Researcher: A cysteine lies among the strands of our site on a sporulation protein from Clostridia. The binder is an antibody Fv.

Target: MRLYDEILKKLGGGESELAAGARYTVLPGRGGYFQGVKTVSEFSPERVILCFRRAVLEIEGCNFTVEKYCDGDLELSGKILCIKLSEG

Starting design: VH: EVQLVESGGGLVQPGGSLRLSCVASGFYFRYSEMNWVRQAPGKGLEWLSYINRDSSTIYYADSVKGRFTISRDNAKNSMYLQMNSLRAEDTAVYYCVRNELFLVGGRFFDIMLSWGQGTLVTVSS VL: DIVMTQSPLSLPVTPGEPASISCRSSQSLLDDGANYLDWYLQKPGQSPQLLIYLASNRASGVPDRFSGSGSGTDFTLKISRVEAEDVGVYYCMQSLGLPTFGQGTRLEIK

The predicted pose of the binder on its target:
Amino acid sequence: MRLYDEILKKLGGGESELAAGARYTVLPGRGGYFQGVKTVSEFSPERVILCFRRAVLEIEGCNFTVEKYCDGDLELSGKILCIKLSEG
Amino acid sequence: EVQLVESGGGLVQPGGSLRLSCVASGFYFRYSEMNWVRQAPGKGLEWLSYINRDSSTIYYADSVKGRFTISRDNAKNSMYLQMNSLRAEDTAVYYCVRNELFLVGGRFFDIMLSWGQGTLVTVSS
Amino acid sequence: DIVMTQSPLSLPVTPGEPASISCRSSQSLLDDGANYLDWYLQKPGQSPQLLIYLASNRASGVPDRFSGSGSGTDFTLKISRVEAEDVGVYYCMQSLGLPTFGQGTRLEIK
Repeated sequence: MRLYDEILKKLGGGESELAAGARYTVLPGRGGYFQGVKTVSEFSPERVILCFRRAVLEIEGCNFTVEKYCDGDLELSGKILCIKLSEG
Repeated sequence: EVQLVESGGGLVQPGGSLRLSCVASGFYFRYSEMNWVRQAPGKGLEWLSYINRDSSTIYYADSVKGRFTISRDNAKNSMYLQMNSLRAEDTAVYYCVRNELFLVGGRFFDIMLSWGQGTLVTVSS
Repeated sequence: DIVMTQSPLSLPVTPGEPASISCRSSQSLLDDGANYLDWYLQKPGQSPQLLIYLASNRASGVPDRFSGSGSGTDFTLKISRVEAEDVGVYYCMQSLGLPTFGQGTRLEIK
């Protein structure tokens, strides 16, 4: 089932070819889940930078801690205040 | 796939200068911390220099401080090593090396992970 | 500079047998619960590759026959059963200060 890839295709404008992309879920006040992370470029209590295959997320907030990071899946706890997407 | 390709090595006379380049691909170079490391023929590894993502933090080994200058051009996905006042003991293979953050015990640590193939510099009369 | 001293410098090993390499630092590498000691392997004709980071953590793709241990000033890399592909020079490196490497240990099959 490739529903996420179909949604990404519509947002990215590509035709029929499914791309493995960044997927994330934000839980307001609690943190978030991030899938497809290639590297963690910065991690502090106030700022996290995650690099994906074709995107970079710059995440600002407070009280960030990592609960889990394996196989490209990162579970972030803390309060997310801003997510900036660049290079897509 | 991460790739680091050094170039600019060659034969140079003592007292001369040479500029090495490292071209990166397969990752977001502008968010990376980078190093130069060298290895004299038949000898061990020697770390030389570090540069952070925006060039605001730069370190040098004492053996090259004042003679070598590290720099980067994030628009070109490239790092450079300008080598001046070269000496016979600078003869070595020069590697560019990329750091990556690793999670250990709930903390992230900056670890030298990816190495290029190296470029040979020979300083000889 | 923190001086890193490896022993032995040459290590001939029979295939299938264990190997052990020692690395000693001139000052403690333990800081805030972490040991800033990494191990690299340089196979013949290749660039160095990371084996172990922070004394005991295996890098991705490194076989579990490699293990690292130690703390403070004394560290050990062990290979439980040496294979032909393990030939090369092993380097320890400290990253507590400006990085410095040990002299290297050449592992050879006899």

Modeller: Every structure and effect here is computed, not measured, with outcomes drawn from comparing predicted interfaces. H: and L: mark the binder's heavy and light chains, unprefixed residues are the target's, and numbering is sequential along each chain. Each round alters the template, the best design so far.

Researcher: What does H:R53E do?

Modeller: Computed binding goes down sharply. In CDR-H2, the arginine forms a salt bridge with E42 and a hydrogen bond to the S41 backbone. The variant has no reliable placement, plausibly because glutamate repels E42.

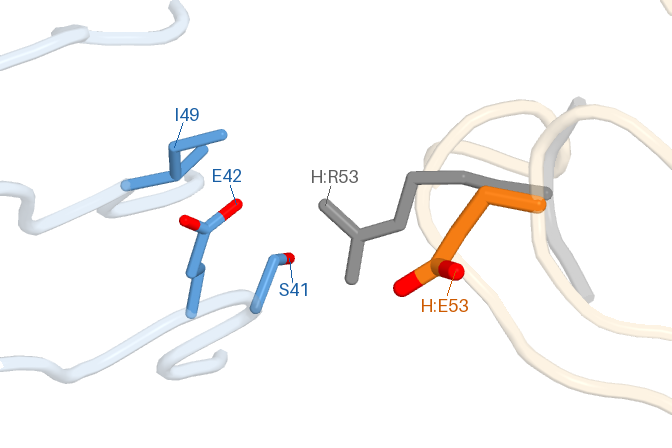
H:R53E overlaid on the earlier pose near S41, E42 and I49, with the old side chain gray, the new orange and target residues blue. Each close-up shows one of several predicted models, with close polar atoms joined by dashes; the text goes by what most predictions agree on, which may be fewer bonds.

Researcher: And H:E100D with H:L101A?

Modeller: The pair ranks far lower. In CDR-H3, H:E100 rests against T39 and H:L101 covers V40, S41 and E42. Shortening both probably removes packing, but the pose is uncertain and their effects cannot be separated.

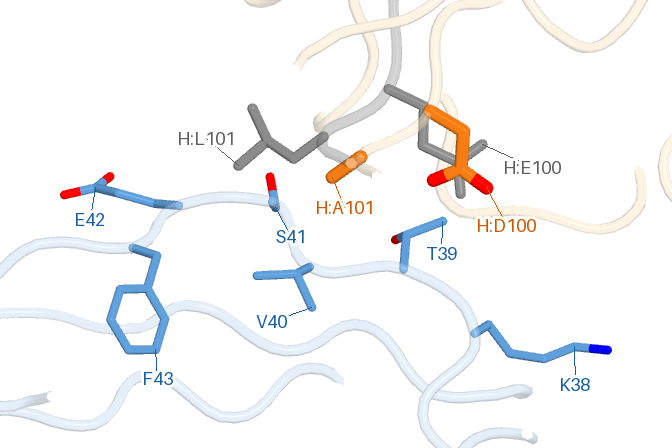
H:E100D and H:L101A beside target residues K38 to F43.

Researcher: What about H:L101F?

Modeller: Predicted binding is greatly reduced, with no dependable pose. Phenylalanine is still hydrophobic, so its ring may simply not fit where leucine meets the strand.

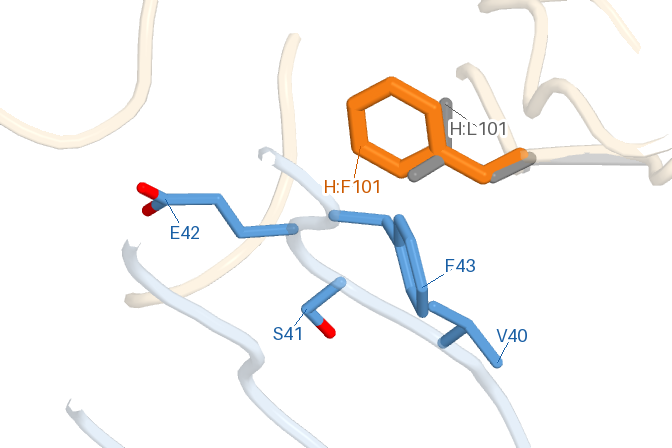
H:L101F beside V40, S41, E42 and F43.

Researcher: How does H:Y28R fare?

Modeller: It is expected to be a much weaker binder. This CDR-H1 tyrosine lies against C51, R54, A55 and V56, hydrogen bonding to the R54 and A55 backbones. The variant cannot be placed confidently, and a flexible, charged chain seems a poor replacement for the ring.

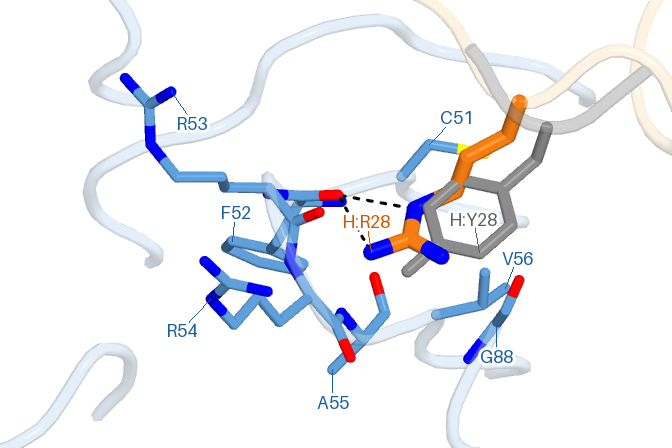
H:Y28R near C51, R54, A55 and V56.

Researcher: What happens with H:E100R?

Modeller: The modelled interface deteriorates. Arginine keeps the T39 contact and adds a hydrogen bond to the K38 backbone, but CDR-H1 contacts shift: H:Y28 loses its R54 packing and bonds to the F52 backbone, while H:Y31 trades C51 for S41. That rearrangement may outweigh the local gain.

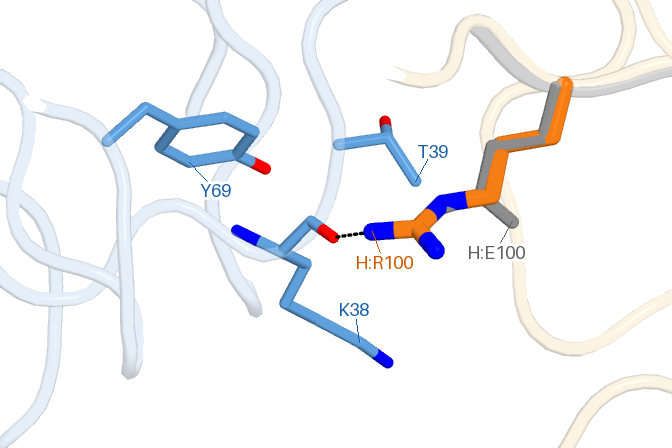
H:E100R with K38, T39 and Y69.

Researcher: And H:L103V?

Modeller: It ranks lower. Leucine in CDR-H3 spans V66 and Y69, whereas the shorter valine reaches only Y69, suggesting that length matters on this hydrophobic patch. H:Y28 also loses R54, and H:Y31 loses C51.

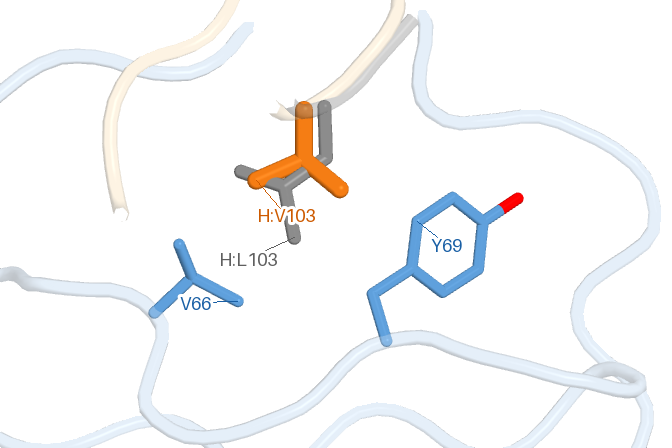
H:L103V beside V66 and Y69.

Researcher: Suppose H:Y28W comes with H:L103F?

Modeller: Predicted binding is essentially unchanged, so the template stays. Tryptophan keeps tyrosine's packing, adds G88, and bonds to the backbone of F52 instead of R54 and A55. Phenylalanine touches V66 and Y69 as leucine does. The substitutions could each be neutral or could cancel out.

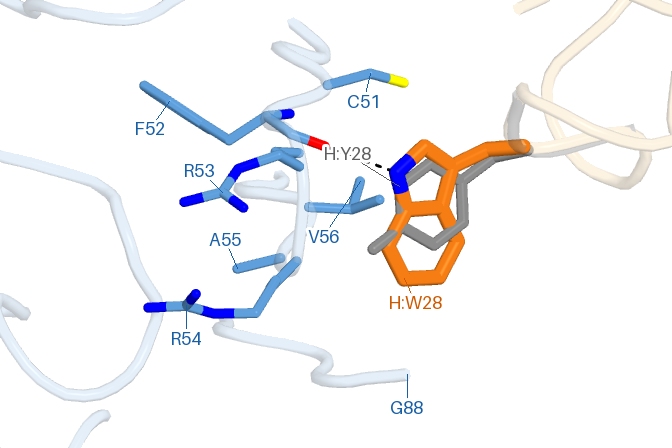
H:Y28W near C51, F52, V56 and G88.

Researcher: What does H:Y28E give?

Modeller: Computed binding goes down. Glutamate still touches C51 and V56 but gives up the packing and backbone bonds at R54 and A55, while H:Y31 moves from C51 to S41. A carboxylate probably covers this surface less well than a ring.

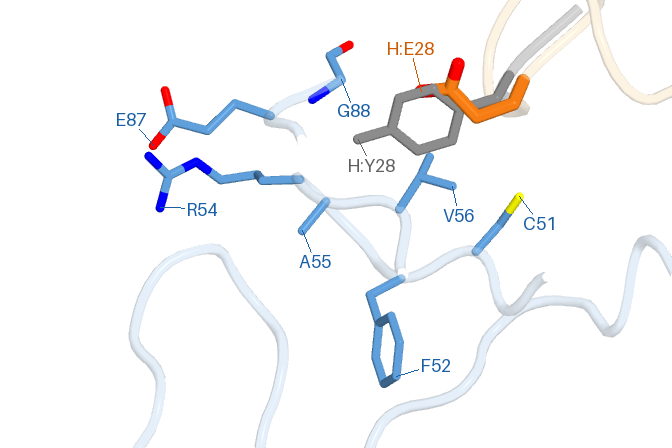
H:Y28E near C51, R54, A55 and V56.

Researcher: And H:Y28W with H:E33N?

Modeller: The modelled interface improves, and both enter the template. Tryptophan again adds G88 and bonds to the F52 backbone. H:Y31 gains packing and a backbone hydrogen bond with S41, while H:R53 loses its bond there. Neither H:E33 nor H:N33, in CDR-H1, contacts the target steadily, so any effect there is presumably indirect. This round isolates neither substitution.

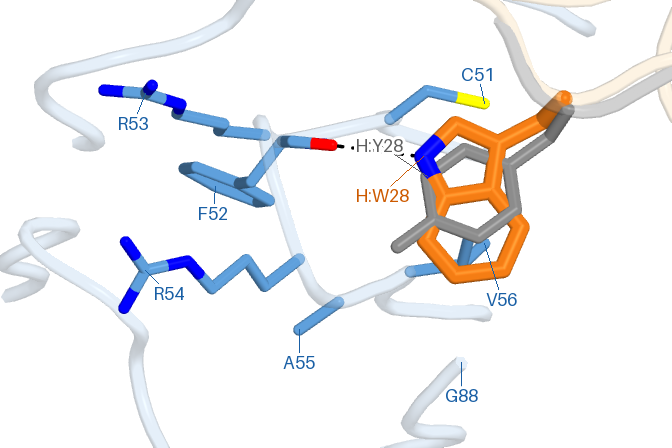
H:Y28W with C51, F52, R54 and G88.

Researcher: How about H:W28F?

Modeller: Predicted binding is reduced. Phenylalanine keeps the packing and even reaches the target's R53, but it lacks the indole NH that can donate to the F52 backbone. That hydrogen bond appears to matter.

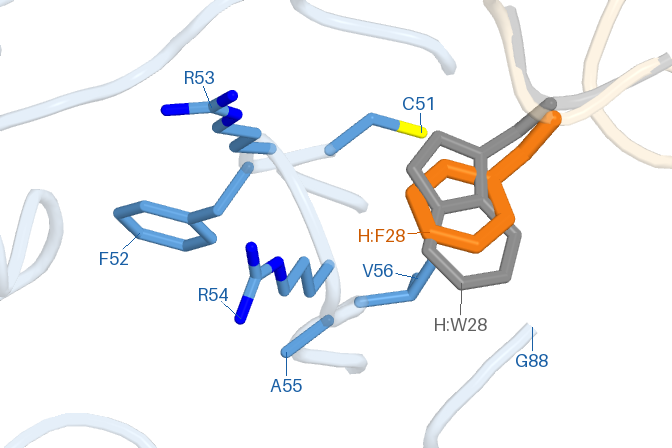
H:W28F near the target's C51, F52, R53 and G88.

Researcher: What comes of H:W28P with H:E100D?

Modeller: Computed binding goes down steeply, leaving no trustworthy pose. Proline offers neither the aromatic surface nor the donor for F52, and aspartate shortens the side chain that meets T39. Either could contribute.

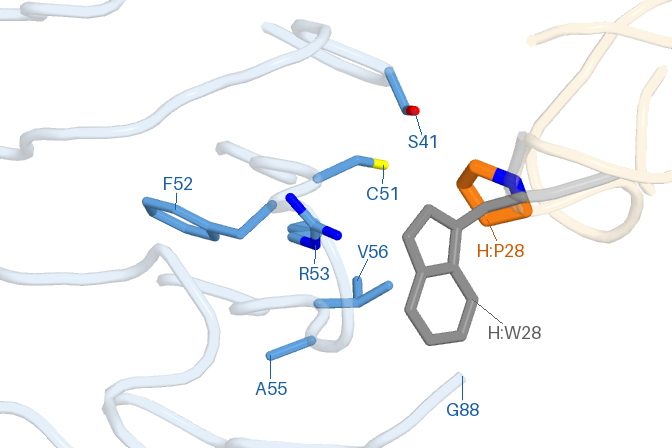
H:W28P near C51, F52, A55 and V56.

Researcher: And H:Y31A with H:G106E?

Modeller: This is expected to be a weaker binder. Alanine keeps the backbone bond to S41 but loses tyrosine's packing against I49, C51 and V56 and its hydrogen bond to E58. New contacts from H:R30 to V56 and S86 apparently fail to compensate. In CDR-H3, H:E106 only grazes V66, as glycine does. The lost ring is a likely cause, though glutamate may share the blame.

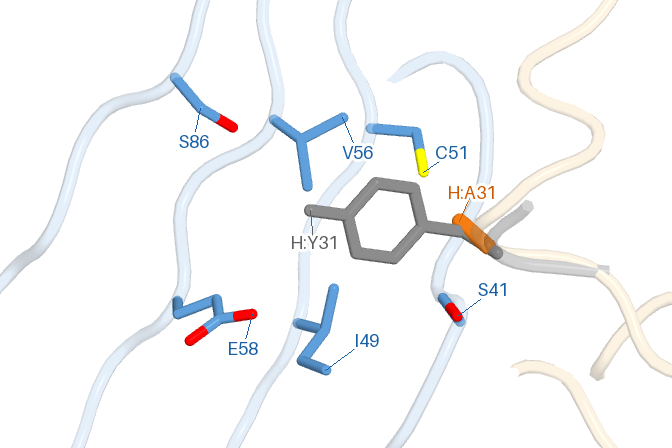
H:Y31A with S41, I49, C51, V56 and E58.

Researcher: What does H:G106K do?

Modeller: Computed binding goes up, and the lysine joins the template. Where glycine merely brushes V66, lysine hydrogen bonds to the V66 and E67 backbones and forms a salt bridge with E67. Its reach and positive charge seem well matched to this acidic spot.

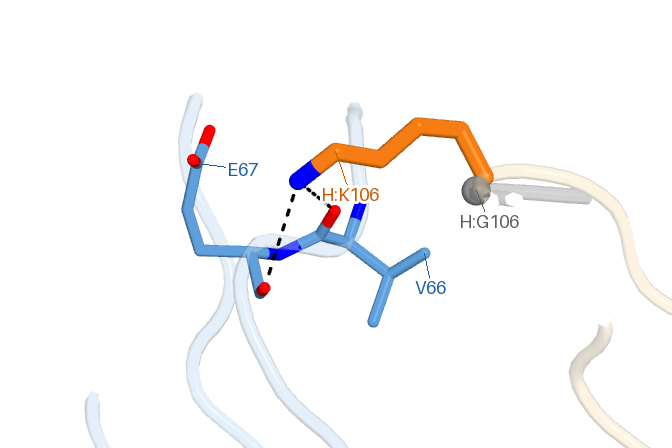
H:G106K beside V66 and E67.

Researcher: How about H:R53Q with H:L101V?

Modeller: The modelled interface deteriorates severely, and the pose becomes uncertain. Glutamine lacks the charge for the E42 salt bridge, and valine has less reach than leucine toward V40, S41 and E42. Both are plausible causes.

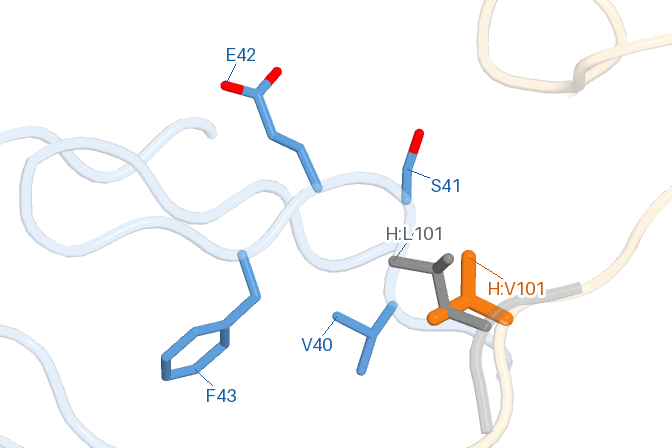
H:L101V beside V40, S41, E42 and F43.

Researcher: And H:R53K?

Modeller: It ranks higher and becomes the template. Both side chains pair with E42, but arginine also sits close to the positively charged R47. Lysine keeps the salt bridge without that close approach, which probably relieves repulsion.

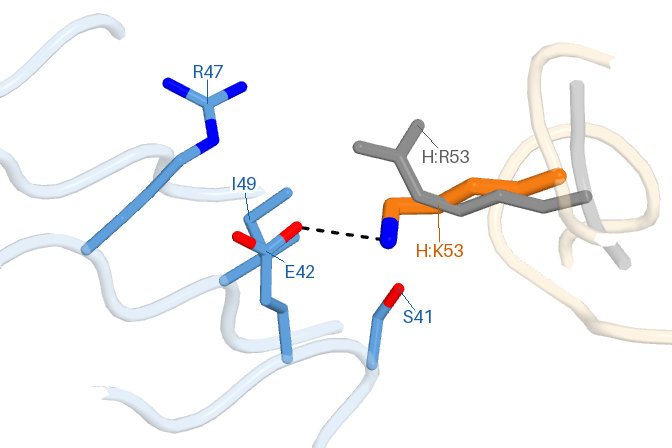
H:R53K with S41, E42, R47 and I49.

Researcher: What about H:K53R with H:F102V?

Modeller: Predicted binding is reduced. The E42 salt bridge persists, H:Y31 gains packing against S41, and neither H:F102 nor H:V102 in CDR-H3 holds a steady target contact. These contacts don't explain the drop, though it agrees with the previous round's preference for lysine.

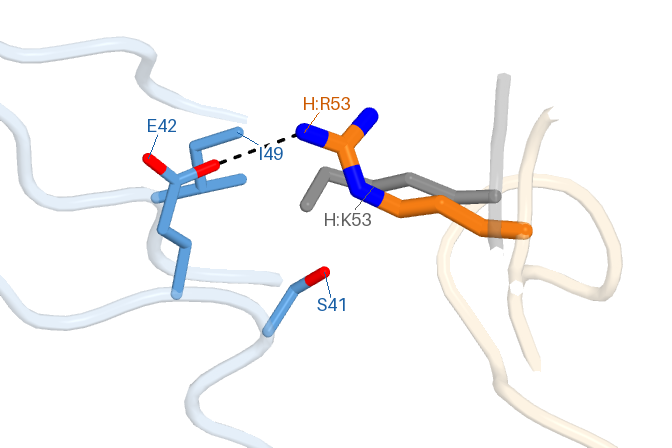
H:K53R near S41, E42 and I49.

Researcher: What happens with H:Y31R and H:F108L?

Modeller: That design ranks far lower and has no reliable placement. It removes the tyrosine ring from I49, C51 and V56, and the CDR-H3 phenylalanine from V40, F43, V66 and Y69. Lost aromatic packing is a reasonable explanation, but each substitution's share is unknown.

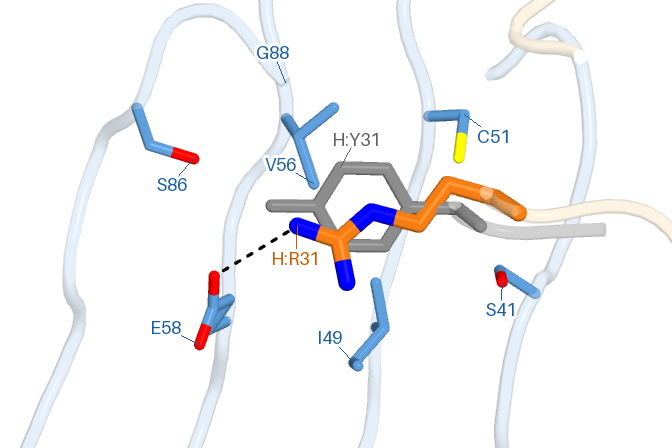
H:Y31R near I49, C51, V56 and E58.

Researcher: And H:L101Q?

Modeller: Computed binding goes down a long way. Glutamine touches only V40, losing leucine's contacts with S41 and E42. Taken with H:L101F, this suggests that the spot needs both leucine's shape and its nonpolar character.

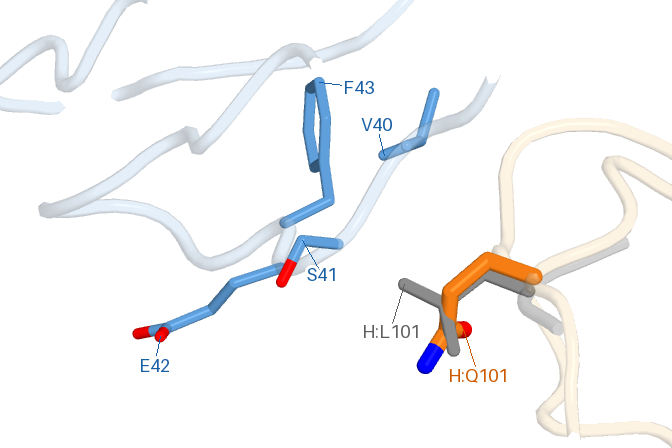
H:L101Q beside V40, S41, E42 and F43.

Researcher: Which design is best overall?

Modeller: The template carrying H:Y28W, H:E33N, H:R53K and H:G106K. It is expected to be a much stronger binder than the starting design, and its interface is predicted with confidence.

Final design: VH: EVQLVESGGGLVQPGGSLRLSCVASGFWFRYSNMNWVRQAPGKGLEWLSYINKDSSTIYYADSVKGRFTISRDNAKNSMYLQMNSLRAEDTAVYYCVRNELFLVGKRFFDIMLSWGQGTLVTVSS VL: DIVMTQSPLSLPVTPGEPASISCRSSQSLLDDGANYLDWYLQKPGQSPQLLIYLASNRASGVPDRFSGSGSGTDFTLKISRVEAEDVGVYYCMQSLGLPTFGQGTRLEIK

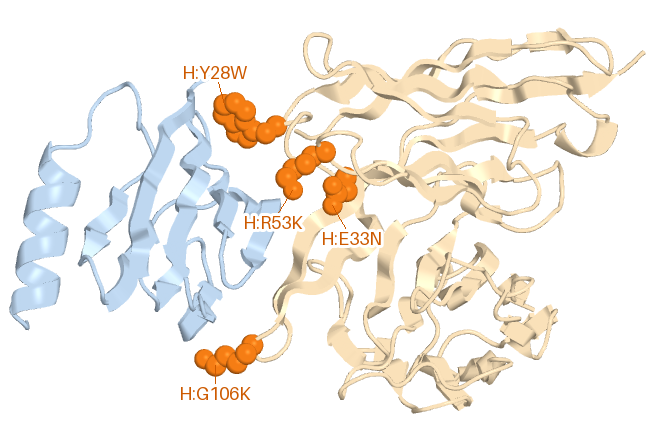
The final complex, with the target pale blue, the binder pale orange and side chains that differ from the start as orange spheres.

Researcher: So what does this target want from a binder?

Modeller: The predictions favor heavy-chain loops that lay aromatic and hydrophobic side chains across its strands. Around C51, that means tryptophan at H:28, combining a broad ring with a donor for the F52 backbone, and tyrosine at H:31, reaching E58. Along T39 to E42, they favor keeping H:E100 and especially H:L101. The V66 and Y69 patch takes H:F108 and a hydrophobic residue at H:103 long enough to touch both. Lysines at H:53 and H:106 pair with E42 and E67.

They argue against an acid facing E42, a charged residue at H:28, arginine at H:100, valine at H:103, and a bulkier or polar replacement for H:L101. Removing the rings at H:31 and H:108 also looks risky, although that evidence comes only from paired substitutions.